Interviewer: The target is a 4-vinyl reductase 4VR domain-containing protein from Gammaproteobacteria: MPKKASDIFNETNYVFGSKGDFKDAFPEIQEMSINVTELESLIWMKEQAAHYLTVDYPGGEYIDCTNPSCDGGGFSMGNILRGAVNGKEEEIEKSITCQGAETSGRRCMHAFKVNGSIKYRA

The starting minibinder is: SKEAVEEFKYELYDAFEEAIDKLRDENNGEITPKELVVALLEELGLPEVAEEVKEDSEAENMSDEDLVKAAIEAIAAQKGPELAAEVAEELQ

Backbone model:
Amino acid sequence: MPKKASDIFNETNYVFGSKGDFKDAFPEIQEMSINVTELESLIWMKEQAAHYLTVDYPGGEYIDCTNPSCDGGGFSMGNILRGAVNGKEEEIEKSITCQGAETSGRRCMHAFKVNGSIKYRA
Amino acid sequence: SKEAVEEFKYELYDAFEEAIDKLRDENNGEITPKELVVALLEELGLPEVAEEVKEDSEAENMSDEDLVKAAIEAIAAQKGPELAAEVAEELQ
């Protein structure tokens, strides 16, 4: 299988995603309930995978795509959370494309819908 | 036919890839369904329809899935009723 976004990131950078690391990276977030749905594309919208993120189980900086032919695939969930904190967004509804490319030469068409809510500390 | 739907699918993916390239420069990969539909229509030579979608307040009341499906079906209808029917079945 080709490397995914999280593999590339881990080789070059620290990742958040353990319980301790998440609270250090996002001290502003008291609670969150976020669904991440991976789709075959934003055109056909056939679900490929799903993730549920909370402050106790936040995952890592990147969420990888499931396309077996995609190299570097995934997207930065960390960037979405940083943007939400900066804007103090309590409701998240985002669509984002996979950052990777297929070994065939085509762009990876997989995409992610990120929907949920965040409760910030006072 | 199945081959015609597949070729249409590749045409949409090519247009989608172009739309993604444009929007990545502006939005860091983040794309709303309305932006996607507008960009696809522009890439496929339907800029007047794209402008109508931009201005259409009823599009804001549609779910993302319904908006994209409606746009794809409209594009397929430009190519003929048989393709439109086959594409509609694929989008179920």

All structures and binding effects here are computed, not measured.

The first variant puts Y13R in the binder's first helix and T32N in a loop. Neither original residue has reliable contacts, since the starting pose is uncertain. Is binding lost?

Designer: No, a large gain is predicted, making this the running best. R13 forms a salt bridge with the target's E102, hydrogen-bonds to the R107 backbone and rests against M109 and the like-charged R106. N32 makes no lasting contact, but neither mutation can be credited alone.

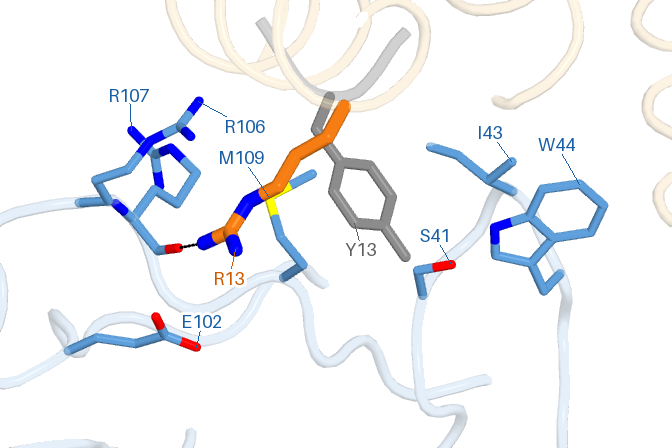
Y13R near target E102, R106, R107 and M109, with the old side chain gray, the new one orange and the target's residues blue. Each close-up shows one of several predicted models, with close polar atoms joined by dashes; the text follows the consensus of the predictions, so the two can differ.

Interviewer: The binder's F16, in the first helix, lies against the target's L42, I43 and M109. Does F16M leave affinity intact?

Designer: No, predicted affinity drops. Methionine misses L42, and the binder's P33 loses the target's S95. The broad ring probably fills this hydrophobic patch better.

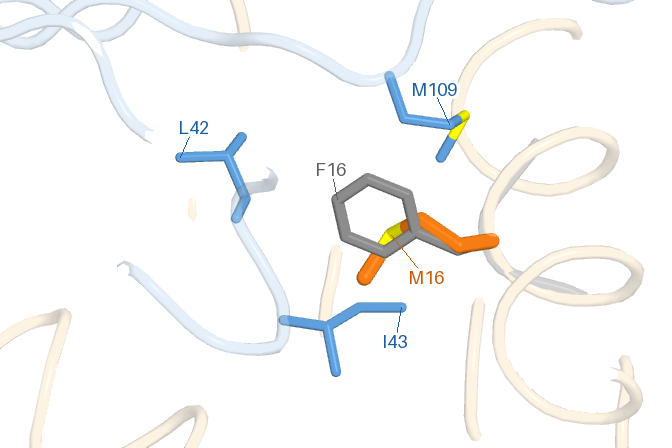
F16M beside target L42, I43 and M109.

Interviewer: The binder's D21 pairs with the target's R107, while D64, in helix five, pairs with K113 near E93. Would D21M with D64R be a gain or a loss?

Designer: A large predicted loss, with no reliable pose. Removing two salt bridges is a plausible cause, though their shares are unknown.

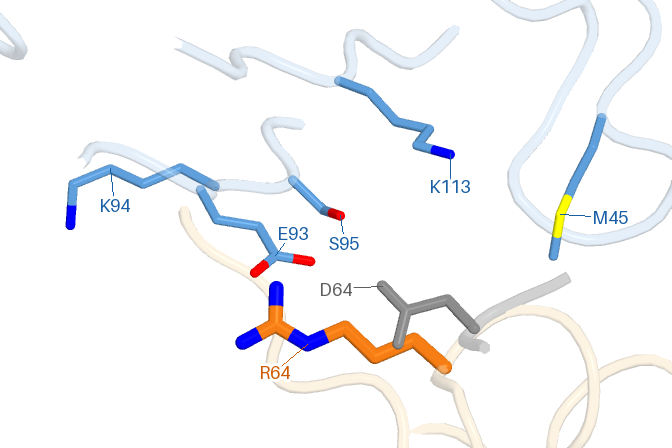
D64R near target E93 and K113.

Interviewer: The binder's E17 bridges to the target's R106 and touches R107 and M109. In the loop, I31 pairs backbones with target S95 and contacts T97. Is binding lost with E17R and I31E?

Designer: Yes, predicted binding declines steeply and the pose becomes uncertain. Arginine may be repelled by the target's arginines, and glutamate may pack poorly against its strand.

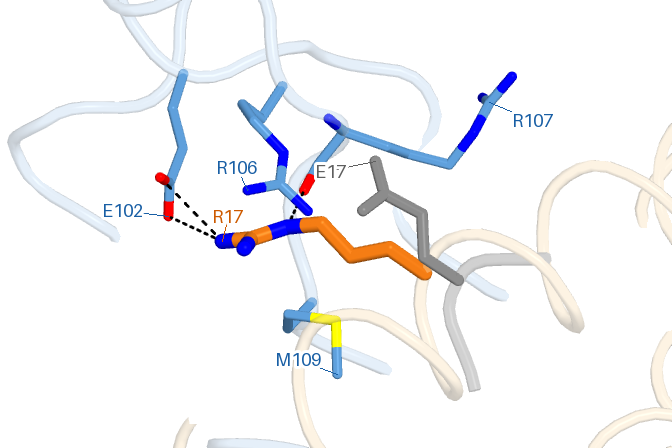
E17R near target R106, R107 and M109.

Interviewer: The binder's L12, in the first helix, meets the target's I43 and W44. Does L12V, with I31S at that strand contact, leave affinity intact?

Designer: No, computed affinity falls sharply, with no dependable pose. Both side chains shrink, so lost hydrophobic packing at either site could be responsible.

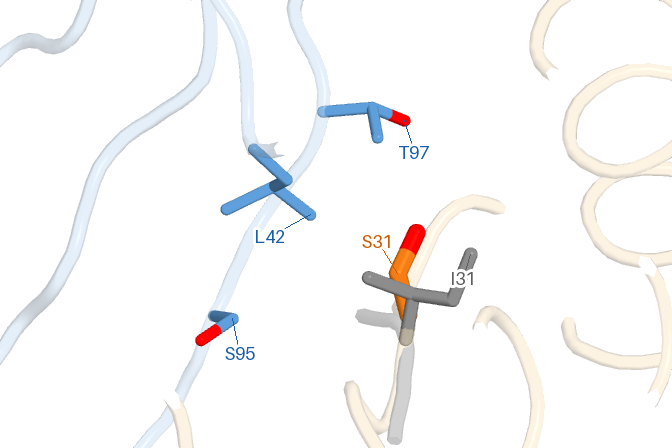
I31S near target L42, S95 and T97.

Interviewer: Would E17H alone, replacing the partner of the target's R106, be a gain or a loss?

Designer: A large loss in the model, again without a settled pose. This isolates position 17 and suggests its negative charge matters.

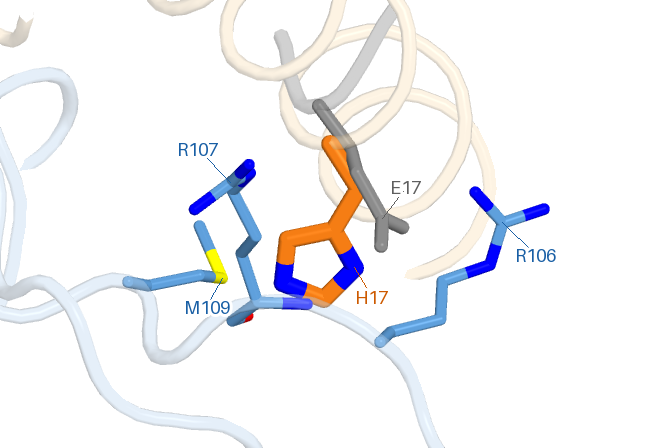
E17H beside target R106, R107 and M109.

Interviewer: The binder's P33, in helix two, touches the target's S95. Is binding lost with P33M?

Designer: No, predicted binding improves, and this becomes the running best. M33 keeps S95 and reaches the target's L42, probably extending the hydrophobic contact, although binder L12 loses target I43.

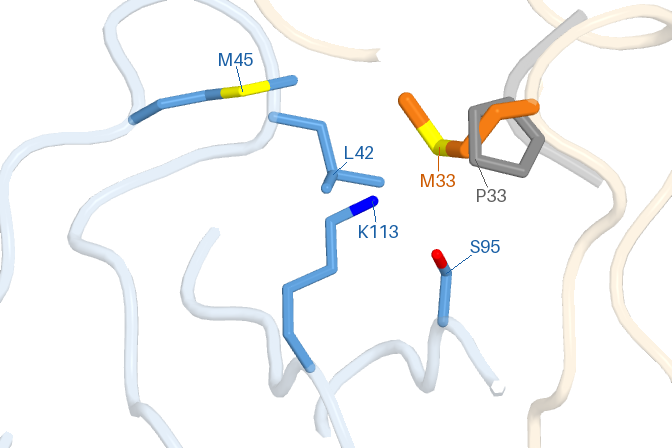
P33M near target L42 and S95.

Interviewer: The binder's loop residue E30 pairs with the target's K94 and lies against I96. Does E30Q, with D64Y at the K113 bridge, leave affinity intact?

Designer: No, predicted affinity drops heavily. Both replacements only graze the target, and binder R24 and I31 lose target T97. Neutralizing both acids likely removes useful anchors.

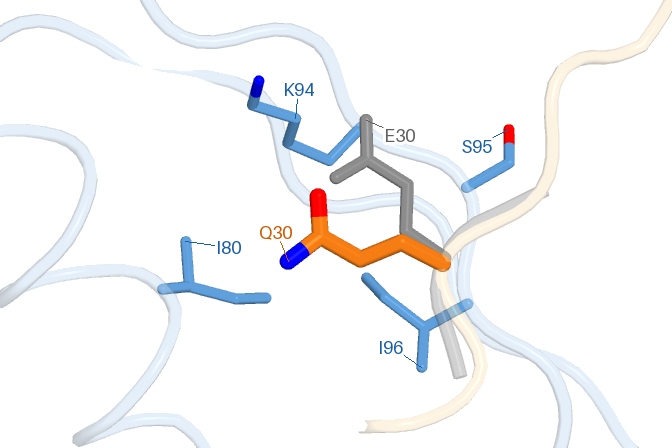
E30Q near target K94, S95 and I96.

Interviewer: The binder's E65 and V68, in helix five, both touch the target's M45. Would E65W with V68H be a gain or a loss?

Designer: A predicted loss. Both keep M45; W65 adds target L39, S95 and K113, and H68 hydrogen-bonds to the L42 backbone. But binder M33 and L36 lose L42, and D64 loses its bridge, so the bulk may displace existing contacts.

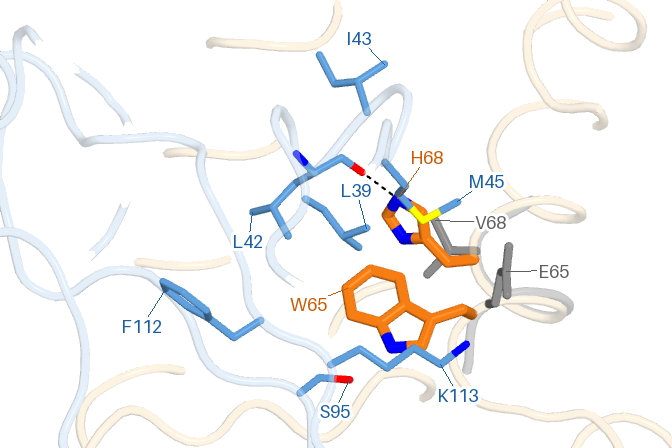
E65W and V68H near target L42, M45 and K113, with the old binder overlaid on the new pose.

Interviewer: The binder's R13 bridges to the target's E102, and D14 to R106. Is binding lost with R13Y and D14L?

Designer: No, predicted binding is about the same, and the running best stands. Y13 rests on target M109, while L14 only brushes R106. Those bridges seem dispensable here, or the changes offset each other, so the first gain cannot simply be assigned to R13.

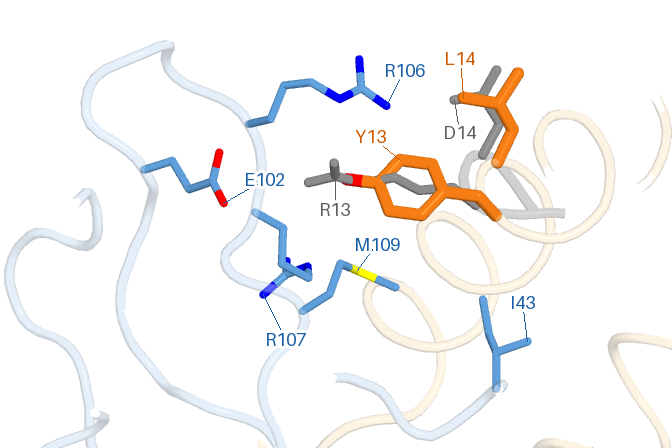
R13Y and D14L near target E102, R106 and M109.

Interviewer: The binder's F16 covers the target's L42 and I43, and D21 pairs with R107. Does F16R with D21I leave affinity intact?

Designer: No, modelled affinity falls steeply, and no trustworthy pose remains. A charge on the hydrophobic patch, the missing bridge, or both could explain it.

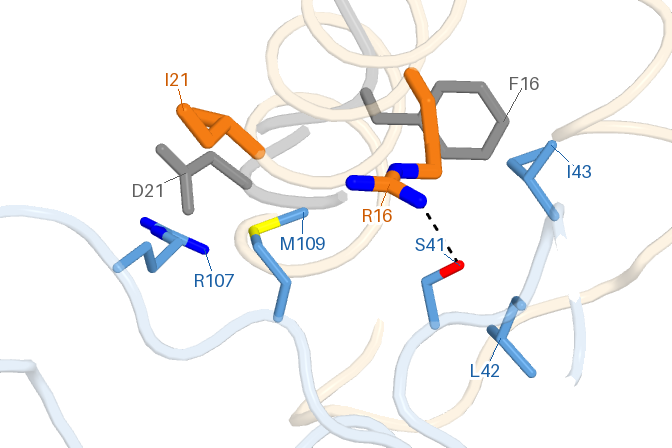
F16R and D21I near target L42, I43 and R107.

Interviewer: The binder's K9, in the first helix, rests on the target's W44, while loop residue N28 skims F75, N79, I80 and I96. Would K9F with N28A be a gain or a loss?

Designer: A loss, as predicted. F9 still meets W44, and A28 has no stable contact. These small differences don't explain the decline.

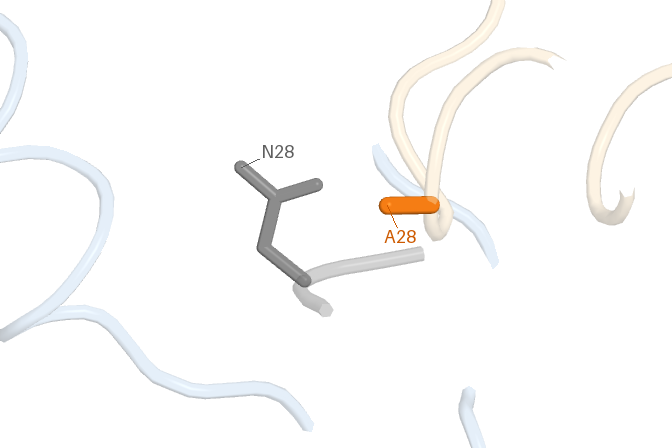
N28A, with the old binder overlaid on the new pose and no target residue close enough to draw.

Interviewer: The binder's I20, in the first helix, sits against the target's T97 and R107. Is binding lost with I20Q?

Designer: Yes, computed binding declines greatly. Q20 keeps only T97, and binder R13 and I31 lose packing too. A branched, nonpolar side chain probably seats this region better.

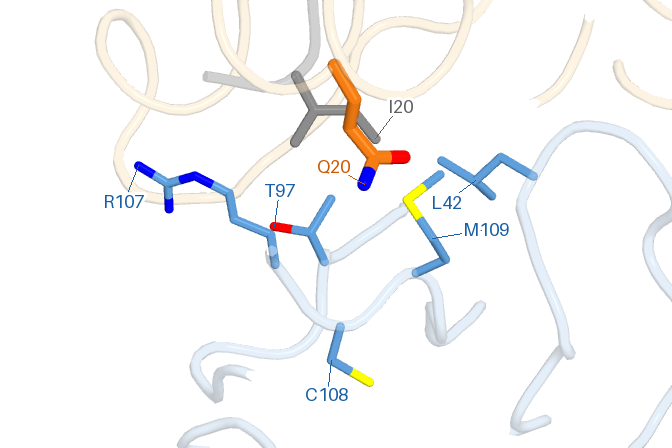
I20Q beside target T97 and R107.

Interviewer: Does I20H at that site leave affinity intact when joined by I72R, where helix five grazes the target's I43?

Designer: No, predicted affinity is far lower. H20 hydrogen-bonds to target T97 and R107, and R72 to the I43 backbone, but binder R24 loses T97 and I31 loses S95. New polar contacts may not repay disturbed packing.

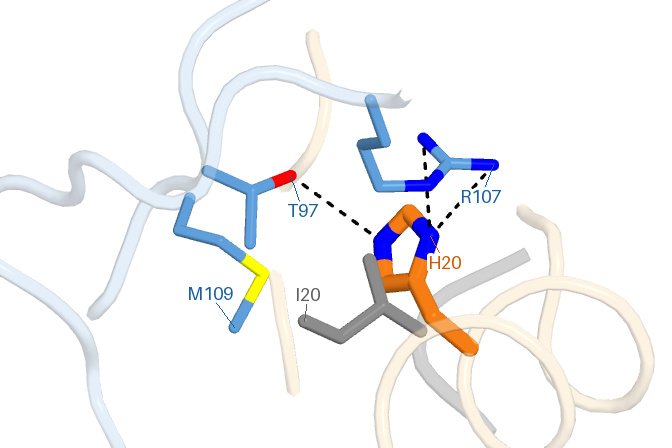
I20H beside target T97, R107 and M109.

Interviewer: Would I20W, again facing the target's T97 and R107, with E30Q at the K94 bridge, be a gain or a loss?

Designer: A predicted loss. W20 keeps both contacts and adds target M109, while Q30 still touches K94 but loses the bridge. Either the ring's bulk or the missing charge could be the cause.

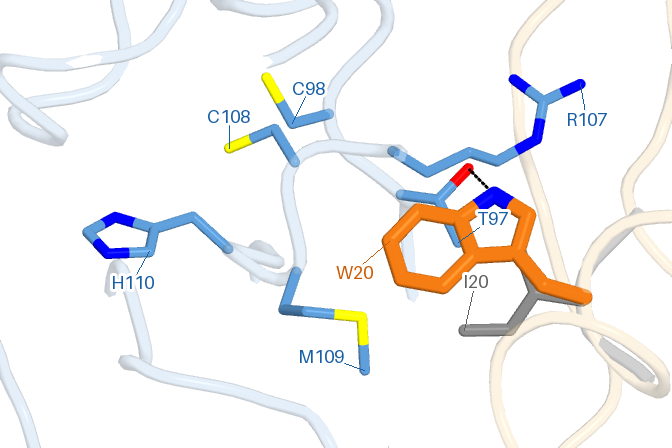
I20W near target T97, R107 and M109.

Interviewer: The binder's S57 and K69, in helices four and five, have no lasting target contacts. Is binding lost with S57K and K69H?

Designer: No, the model shows a gain, and both join the running best. H69 hydrogen-bonds to the backbone of the target's I43, while K57 makes no persistent contact. That bond may help, though it isn't isolated.

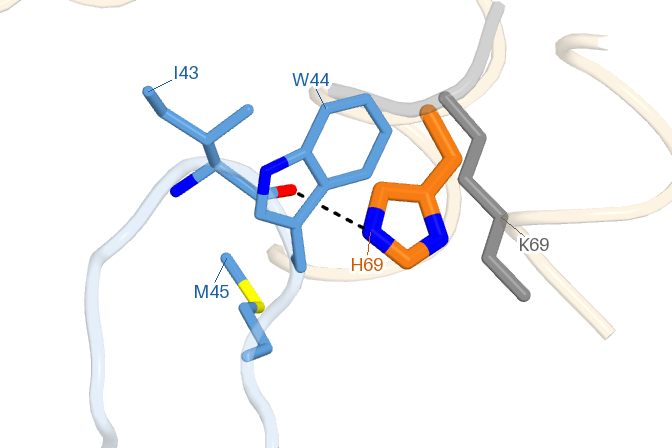
K69H near target I43, W44 and M45.

Interviewer: The binder's Y10, in the first helix, brushes the target's R106. Loop residue R24 hydrogen-bonds to target Q99 and lies against R107. Does Y10E with R24N leave affinity intact?

Designer: No, predicted affinity drops. Binder E10 and D25 gain bridges to target R106 and R107, but N24 disengages, I31 loses its packing and H69 its hydrogen bond. Those losses may outweigh the added charge pairs.

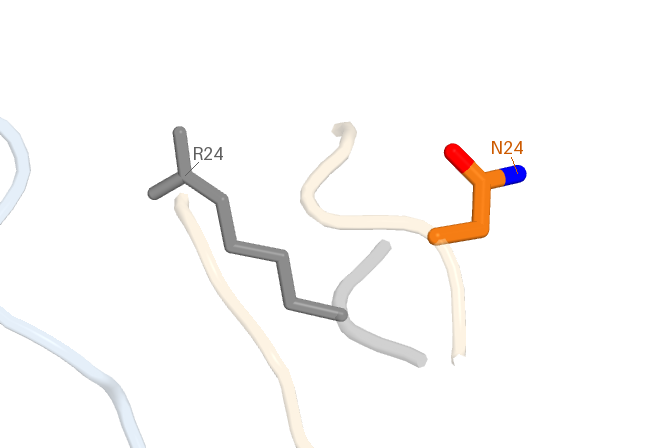
R24N, with the old binder overlaid on the new pose and no target residue close enough to draw.

Interviewer: The binder's L91, in helix six, rests on the target's W44. Would L91Q be a gain or a loss?

Designer: A loss in the prediction. Q91 still touches W44, but binder H69 loses its hydrogen bond. Leucine probably suits the aromatic surface better than a polar amide does.

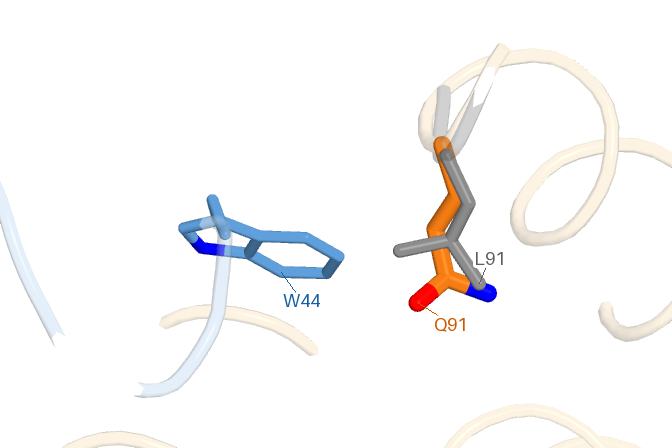
L91Q beside target W44.

Interviewer: Which design is best overall?

Designer: The one carrying Y13R, T32N, P33M, S57K and K69H, with a confidently modelled interface and far better predicted binding than the start: SKEAVEEFKYELRDAFEEAIDKLRDENNGEINMKELVVALLEELGLPEVAEEVKEDKEAENMSDEDLVHAAIEAIAAQKGPELAAEVAEELQ

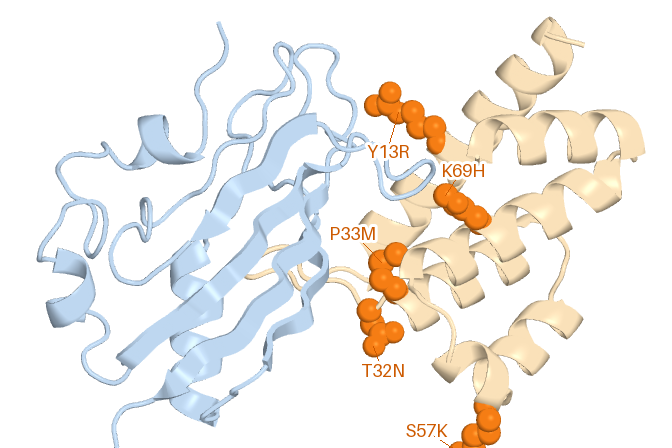
The final complex, with the target pale blue, the binder pale orange and side chains that differ from the start as orange spheres.

Interviewer: What does this target want from a binder?

Designer: The predictions favor hydrophobic cover for the target's loop from L42 to M45: phenylalanine at binder position 16, methionine at 33 and leucine at 91, probably supported by L12 and by H69's hydrogen bond. They favor isoleucine at 20 against the target's T97, and an acid at 17 facing R106.

Combined mutations suggest, less certainly, keeping binder I31 along the target's strand, R24 by Q99, and acids at 21, 30 and 64 opposite R107, K94 and K113. Positions 13 and 14 appear more tolerant.

The predictions disfavor polar replacements at the hydrophobic contacts, removing those acids, and bulky additions that gain contacts while dislodging existing ones.